# Designing a minibinder against a Herbaspirillum DMP19 family protein

Target, a DMP19 family protein from Herbaspirillum: MSDVERQYWAVGCLSGEVYNGGFDQYFYNSSGATYSAAVDGLKAMGATTSLLLLQQAKQMIFGFADVPEETRARRSIQMSVESDALQQRLDELDKQFWKDPDNLAMRSEKFAISHGLVRAE

Starting binder: MLRGMSLEELYDYVRSVVSPPEPRSAERANELLPPGSPEGAERRARFYAEVLALAAFLYRRARRR

Computed backbone of the complex, before any changes:
């Protein structure tokens, strides 16, 4: 995969995971390995609010540490920091993401078309 | 290898990636936005639309040679 293909894929995995089960699910599943590419993709798409929500979720779970590439490592951290208070904070971020503040599907489609990843129309 | 998979097979593949058999938070999302509500239905529709978009991307990529 090229860099732009990885970015498109990463944003799609993020979106799919968050719509299905929120940011907690995104990091808990294999999709969580796409975090760095998702950040880059959201920046390239101009999806500023979605980017802030993702970065806030990352900060709440992992703090200043890098998001581990390995799913077992992410799950270990998530289980160790799990609490009702953390869940409530993530719920608020999920609800904001679900409102689609950046029109992310449209931005992602335009990004893909502009880079020749999919056909216009 | 994803080469030669139908769009339907790729859809199932992508769904397994972003909604694996071991659920963690999907039940919580349904509690926050009940499936019977307009907002809950919209959230779920967005999930399915994203799975389809990713599957179509993989399908096109596999045929781009």
């Amino acid at each position: 995969m090229s860099d732009v293909e990885r970015q498109y894929w990463a944003v799609g995995c993020l979106s799919g995971e968050v719509y299905n089960g929120g940011f907690d699910q995104y990091f808990y599943n294999s999709s969580g390995a796409t975090y760095s590419a998702a950040v880059d993709g959201l920046k390239a798409m101009g999806a500023t609010t979605s980017l802030l929500l993702l970065q806030q979720a990352k900060q709440m779970i992992f703090g200043f540490a890098d998001v581990p590439e390995e799913t077992r490592a992410r799950r270990s951290i998530q289980m160790s920091v799990e609490s009702d208070a953390l869940q409530q904070r993530l719920d608020e971020l999920d609800k904001q993401f679900w409102k689609d503040p950046d029109n992310l599907a449209m931005r992602s489609e335009k990004f893909a078309i502009s880079h020749g990843l999919v056909r216009a129309e | 290898m994803l080469r030669g998979m139908s769009l339907e097979e790729l859809y199932d593949y992508v769904r397994s990636v972003v909604s694996p058999p071991e659920p963690r938070s999907a039940e919580r999302a349904n509690e926050l936005l009940p499936p019977g509500s307009p907002e809950g239905a919209e959230r779920r529709a967005r999930f399915y639309a994203e799975v389809l978009a990713l599957a179509a991307f993989l399908y096109r990529r596999a045929r781009r040679r």

All structures and outcomes here are computed, with each substitution's effect inferred from a predicted interface rather than measured.

## Trial 1

Does F47V leave predicted binding unchanged?

Result: Yes, essentially. On the binder's third helix, F47 rests against the target's G16, Y19 and N20. Valine loses G16 but keeps Y19 and N20, which apparently suffices here. The starting design is retained.

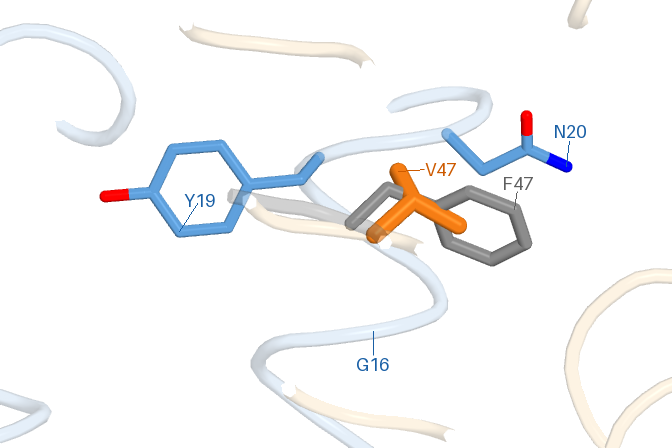
F47V beside target G16, Y19 and N20, with the old side chain gray, the new one orange and target residues blue. Only one of the repeated predictions is pictured each time, with dashes for its possible hydrogen bonds; the text follows the consensus of the predictions, so the two can differ.

## Trial 2

How do L32P and R43Y together affect predicted binding?

Result: Very unfavourably, and both are dropped. The model cannot place this variant reliably. Binder L32 originally packs against target D91, K95 and W98, while binder R43 hydrogen-bonds to the backbone of target Y19 and N20. Proline could distort the second helix, and tyrosine cannot reproduce arginine's bonding, so either may be responsible.

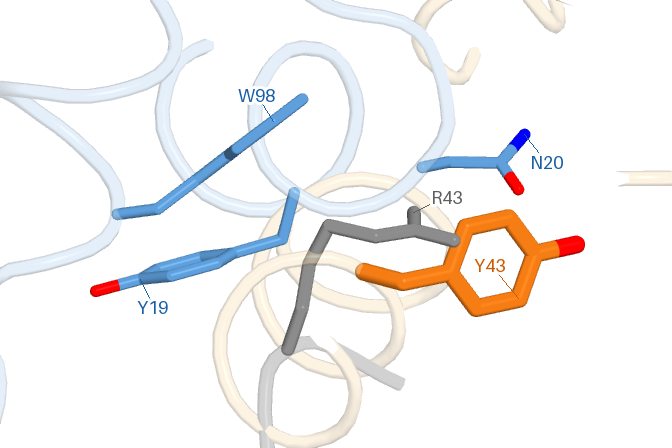
R43Y, overlaid on the earlier pose, with target Y19, N20 and W98.

## Trial 3

Claim: A29W with L54F improves on the best design so far. Agree or disagree?

Result: Disagree; predicted binding is far worse, and neither is kept. Binder A29 sits against target W98, and binder L54 against target W9, G12 and C13. Large rings might crowd either site, but no trustworthy pose emerges to show which.

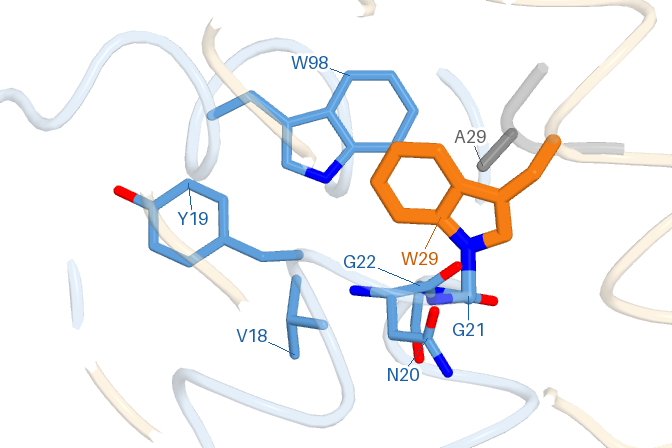
A29W with target Y19, N20, G21 and W98.

## Trial 4

Does predicted binding rise after S25L and L58K?

Result: No, it falls steeply, and the pair is discarded. Leucine cannot make binder S25's hydrogen bond to target D24, and lysine puts a charge where binder L58 meets target W9. With the pose uncertain, both explanations remain tentative.

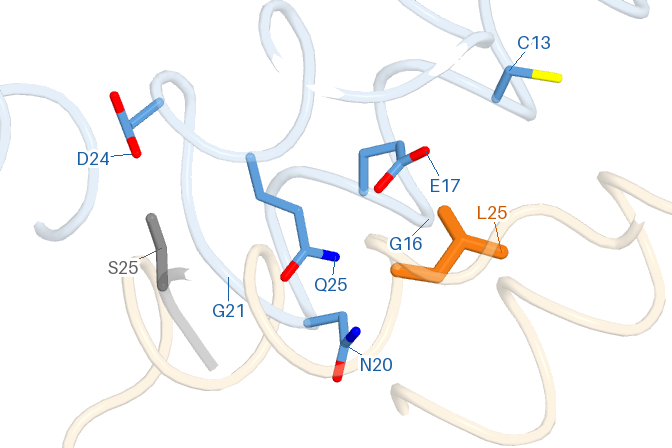
S25L, overlaid on the earlier pose, with target G21, D24 and Q25.

## Trial 5

How does predicted binding shift, if at all, with L54S?

Result: It shifts far downward, so leucine stays. Serine still touches target W9 but no longer reaches G12 or C13. Binder V14 also loses target W9, and binder V18 loses target C13 and Q25. This suggests that leucine's hydrophobic bulk holds the surrounding interface together.

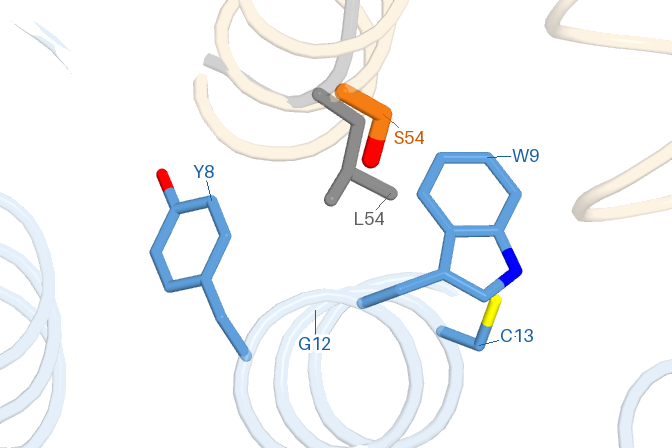
L54S with target Y8, W9, G12 and C13.

## Trial 6

Is R46E with L58M deleterious to predicted binding?

Result: Yes, severely, and neither is adopted. Binder R46 packs against target Y19 and forms a salt bridge with D100, which glutamate would be expected to repel. Methionine is a milder change beside target W9, but the paired test and unreliable pose leave the cause open.

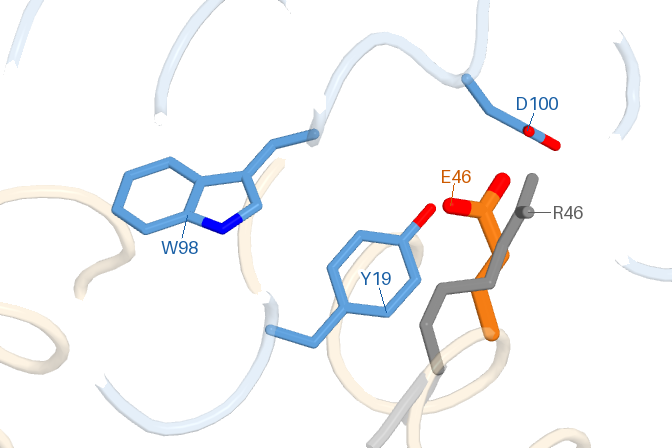
R46E with target Y19, W98 and D100.

## Trial 7

Does V18R leave predicted binding unchanged?

Result: No, binding is predicted to go down, so valine stays. In the binder's loop, V18 packs against target C13 and E17, and its backbone bonds to Q25. Arginine touches target W9 instead, while binder S19 and P20 lose target N20 and N29. The long, charged side chain seems to dislodge the loop.

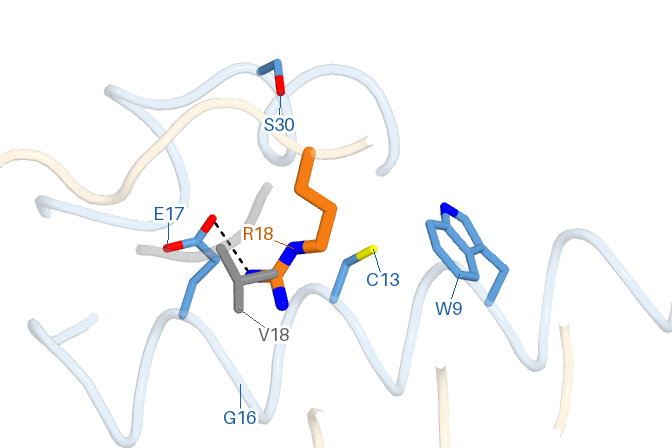
V18R, with the old binder overlaid on the new pose, near target W9, C13 and E17.

## Trial 8

What effect do P23S and L33T have on predicted binding?

Result: A favourable one, making this the best design so far. Binder P23 has no lasting target contact, whereas serine hydrogen-bonds to target Q25. Threonine, like leucine, packs against target W98. The new bond is a plausible reason, though neither substitution is tested alone.

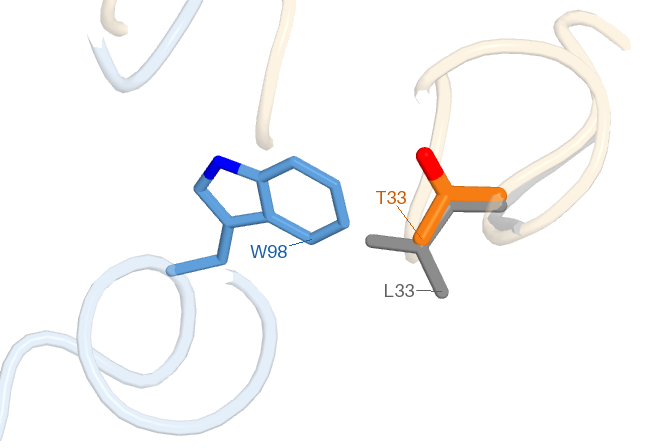
L33T with target W98.

## Trial 9

Claim: R43K improves on the best design so far. Agree or disagree?

Result: Disagree; it is predicted to bind worse and is not kept. Lysine preserves the charge and the packing against target Y19 and W98, but loses the hydrogen bonds to the Y19 and N20 backbone. Arginine's branched hydrogen-bonding tip appears to matter beyond its charge.

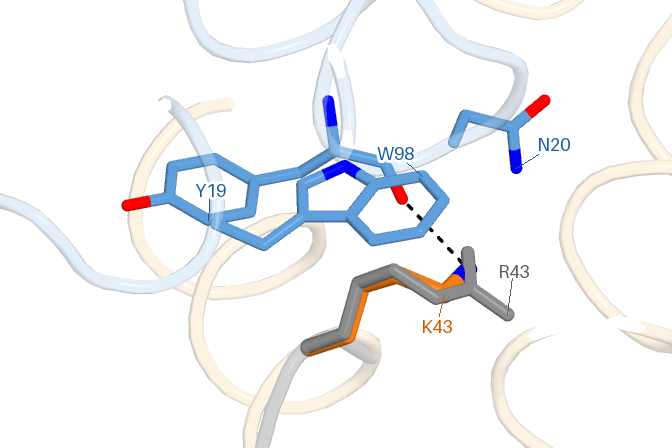
R43K with target Y19, N20 and W98.

## Trial 10

Does predicted binding rise after P20R and L32A?

Result: No, it falls, and both are set aside. Arginine keeps proline's contact with target N29, but alanine loses target D91 and only grazes K95 and W98. Binder R24 also loses its salt bridge to target D24. Thinner packing may explain the decline, although P20R could contribute.

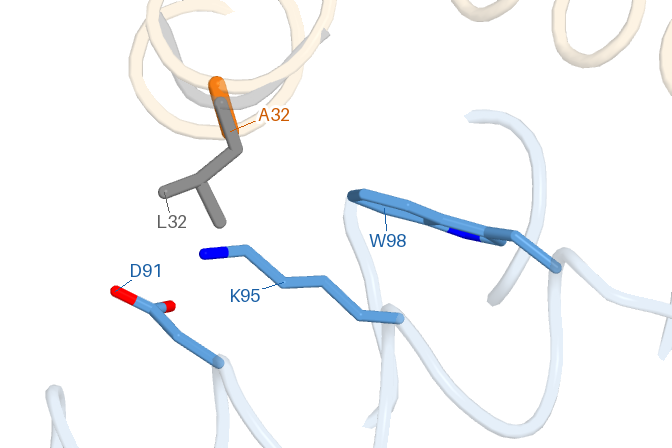
L32A with target D91, K95 and W98.

## Trial 11

Which way, if any, does S19A move predicted binding?

Result: Upward, so this becomes the best design so far. Serine's hydrogen bond to target N20 gives way to packing against N20 and a backbone bond to target E17. Binder V18 loses its bond to target Q25 but gains contact with G16, and binder S23 now bonds to target N29. The loop appears to settle more favourably.

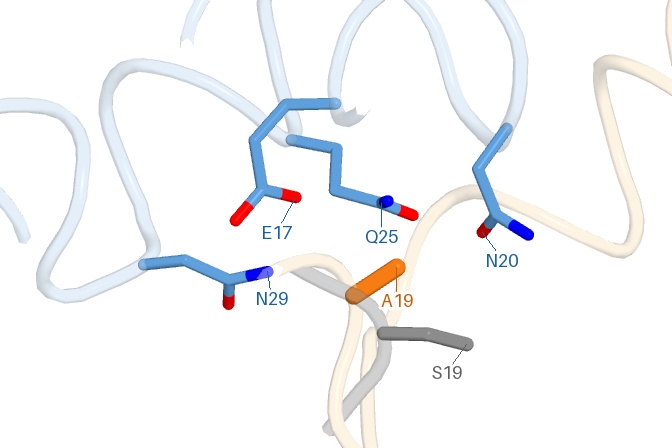
S19A with target E17, N20, Q25 and N29.

## Trial 12

Is S23Y with R46W deleterious to predicted binding?

Result: Yes, strongly, and neither goes forward. No dependable pose is found. Two bulky rings replace binder S23, which bonds to target N29, and binder R46, which bonds to target Y19 and D100. Crowding or the lost salt bridge could each be responsible.

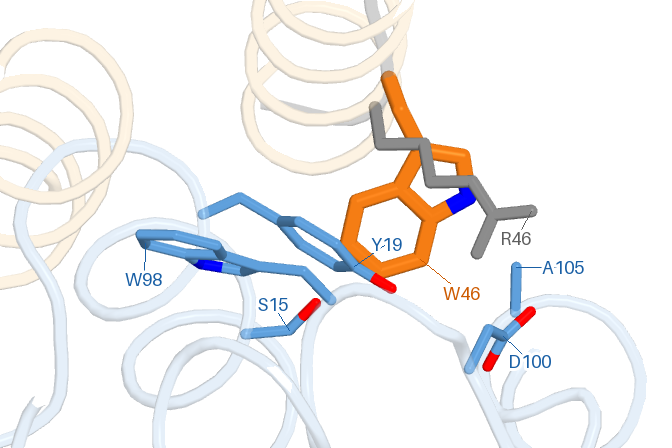
R46W, overlaid on the earlier pose, with target Y19, W98 and D100.

## Trial 13

Do T33E and F47V leave predicted binding unchanged?

Result: No, it goes down sharply, and both are dropped. Glutamate still touches target W98, and valine again loses target G16. Binder A19, S23 and E50 lose their hydrogen bonds to target E17, N29 and S15, respectively. F47V alone is neutral in the starting design, which casts suspicion on the new charge, but valine may be less tolerable with the altered loop.

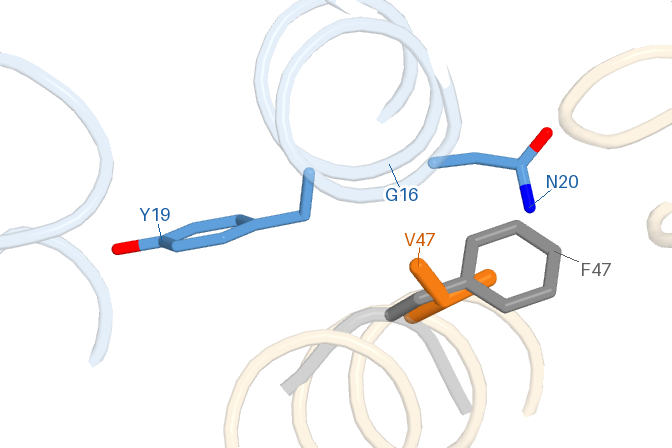
F47V with target G16, Y19 and N20.

## Trial 14

How do S25G and R60H affect predicted binding?

Result: Favourably, and the pair enters the best design so far. At the start of the binder's second helix, glycine trades serine's contacts with target G21 and D24 for a backbone bond to Q25. Histidine only brushes target L117 and R119, removing a positive charge close to R119. The new bond, reduced repulsion or both may help.

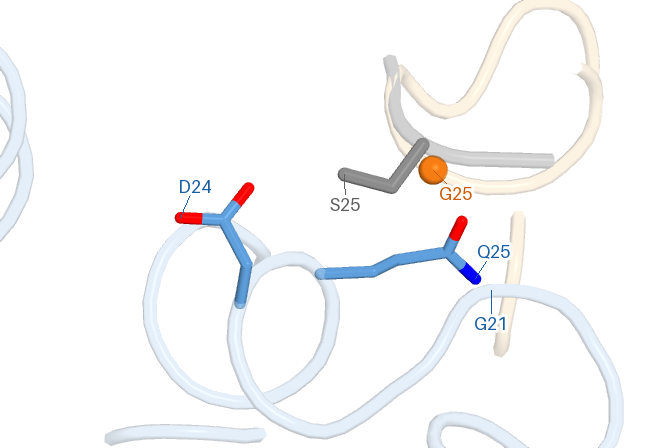
S25G with target G21, D24 and Q25.

## Trial 15

Claim: S16F with G25S improves on the best design so far. Agree or disagree?

Result: Disagree; predicted binding is much worse, so neither is kept. Serine at binder position 25 regains its bond to target D24 but lacks glycine's backbone bond to Q25. Position 16, in the binder's first helix, makes no consistent target contact with either residue. Since earlier designs tolerate S25, these contacts do not explain so large a loss.

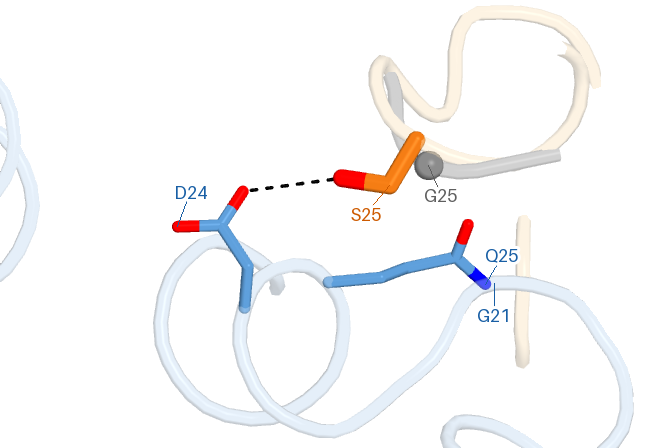
G25S with target G21, D24 and Q25.

## Trial 16

Does predicted binding rise after A29I?

Result: No, it falls, and alanine stays. Isoleucine keeps target W98 and adds G21, while binder R28 gains bonds to target G21 and D94. These gains do not explain the decline; the larger side chain may strain a tight fit.

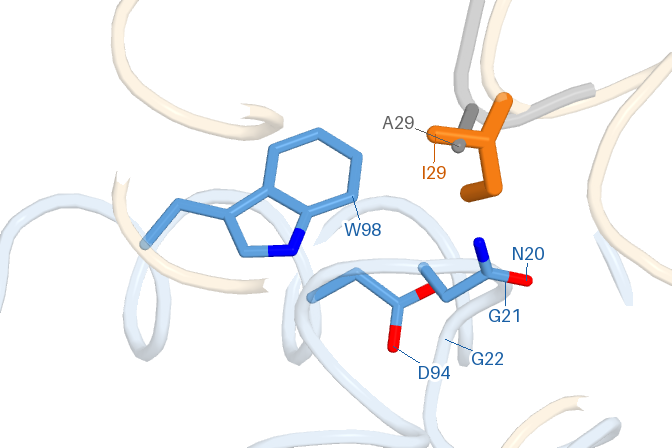
A29I with target G21, D94 and W98.

## Trial 17

How does predicted binding shift, if at all, with L58M?

Result: It hardly shifts, so leucine is retained. Methionine, also hydrophobic, packs against target W9 as leucine does. This points to R46E as the likelier cause in trial 6, although the surrounding design differs.

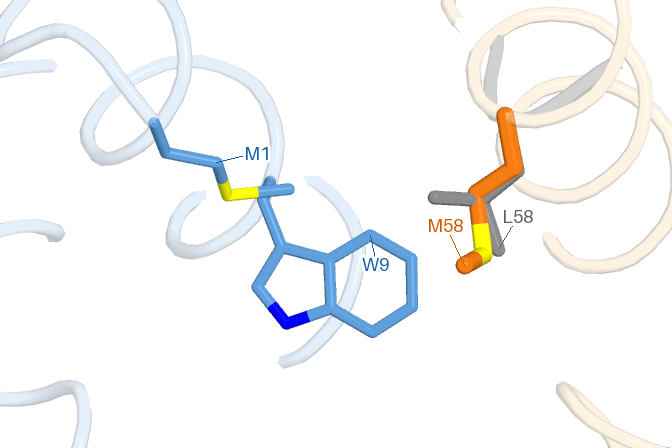
L58M with target M1 and W9.

## Trial 18

Is A29V with E50Q deleterious to predicted binding?

Result: No, it is about neutral, and the pair is not adopted. Valine adds target G21 to the W98 contact, though binder R43 loses its bond to target N20. Glutamine preserves glutamate's packing on target G12, S15 and G16 and its hydrogen bond to S15. The charge at binder position 50 seems dispensable, unless opposing effects cancel.

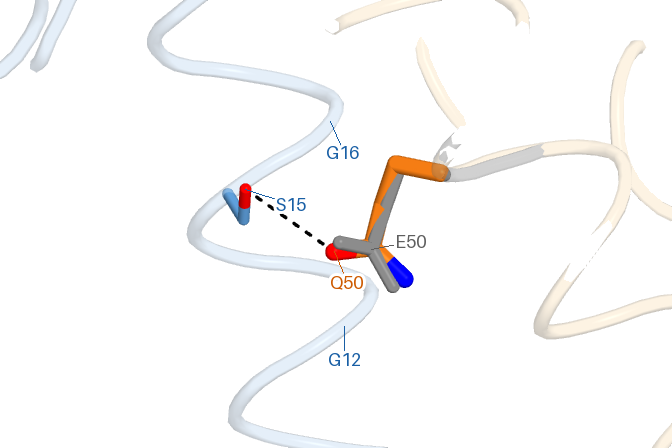
E50Q with target G12, S15 and G16.

## What the predictions favour

The best design overall comes from trial 14 and carries S19A, P23S, S25G, L33T and R60H. It has a confidently modelled interface and is predicted to bind far better than the starting design.

Final binder: MLRGMSLEELYDYVRSVVAPPESRGAERANELTPPGSPEGAERRARFYAEVLALAAFLYHRARRR

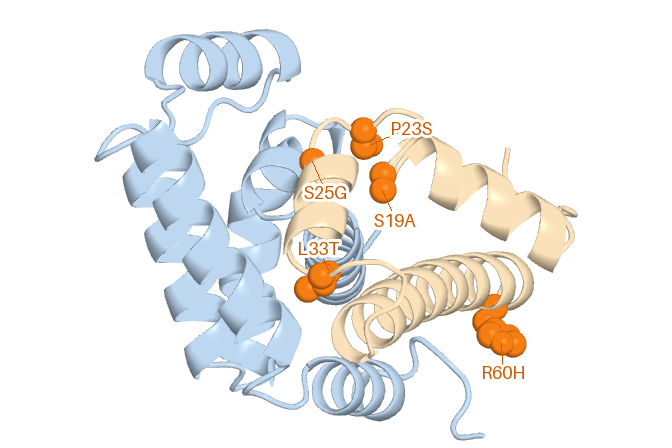
The final complex, with the target pale blue, the binder pale orange and side chains that differ from the start as orange spheres.

The predictions favour hydrophobic side chains around target W9 and C13: binder L54 and V18, with leucine or methionine at 58. Binder V14 and F57 also pack there but are untested. Target W98 is best met by a small residue at binder position 29, alongside L32 and T33.

Arginine is favoured at binder position 43 for the target's Y19 and N20 backbone, and probably at 46 for target D100. Binder position 50 appears to suit a side chain that can hydrogen-bond to target S15. Near target E17, N20, Q25 and N29, the best models use small binder residues: A19, S23 and G25. They also lack arginine at binder position 60, beside target R119.

The predictions argue against serine at binder position 54, arginine at 18, lysine at 43 and isoleucine at 29. On weaker evidence from paired substitutions, they also discourage bulky rings at 23, 29, 46 and 54, proline or alanine at 32, and negative charge at 33 or 46.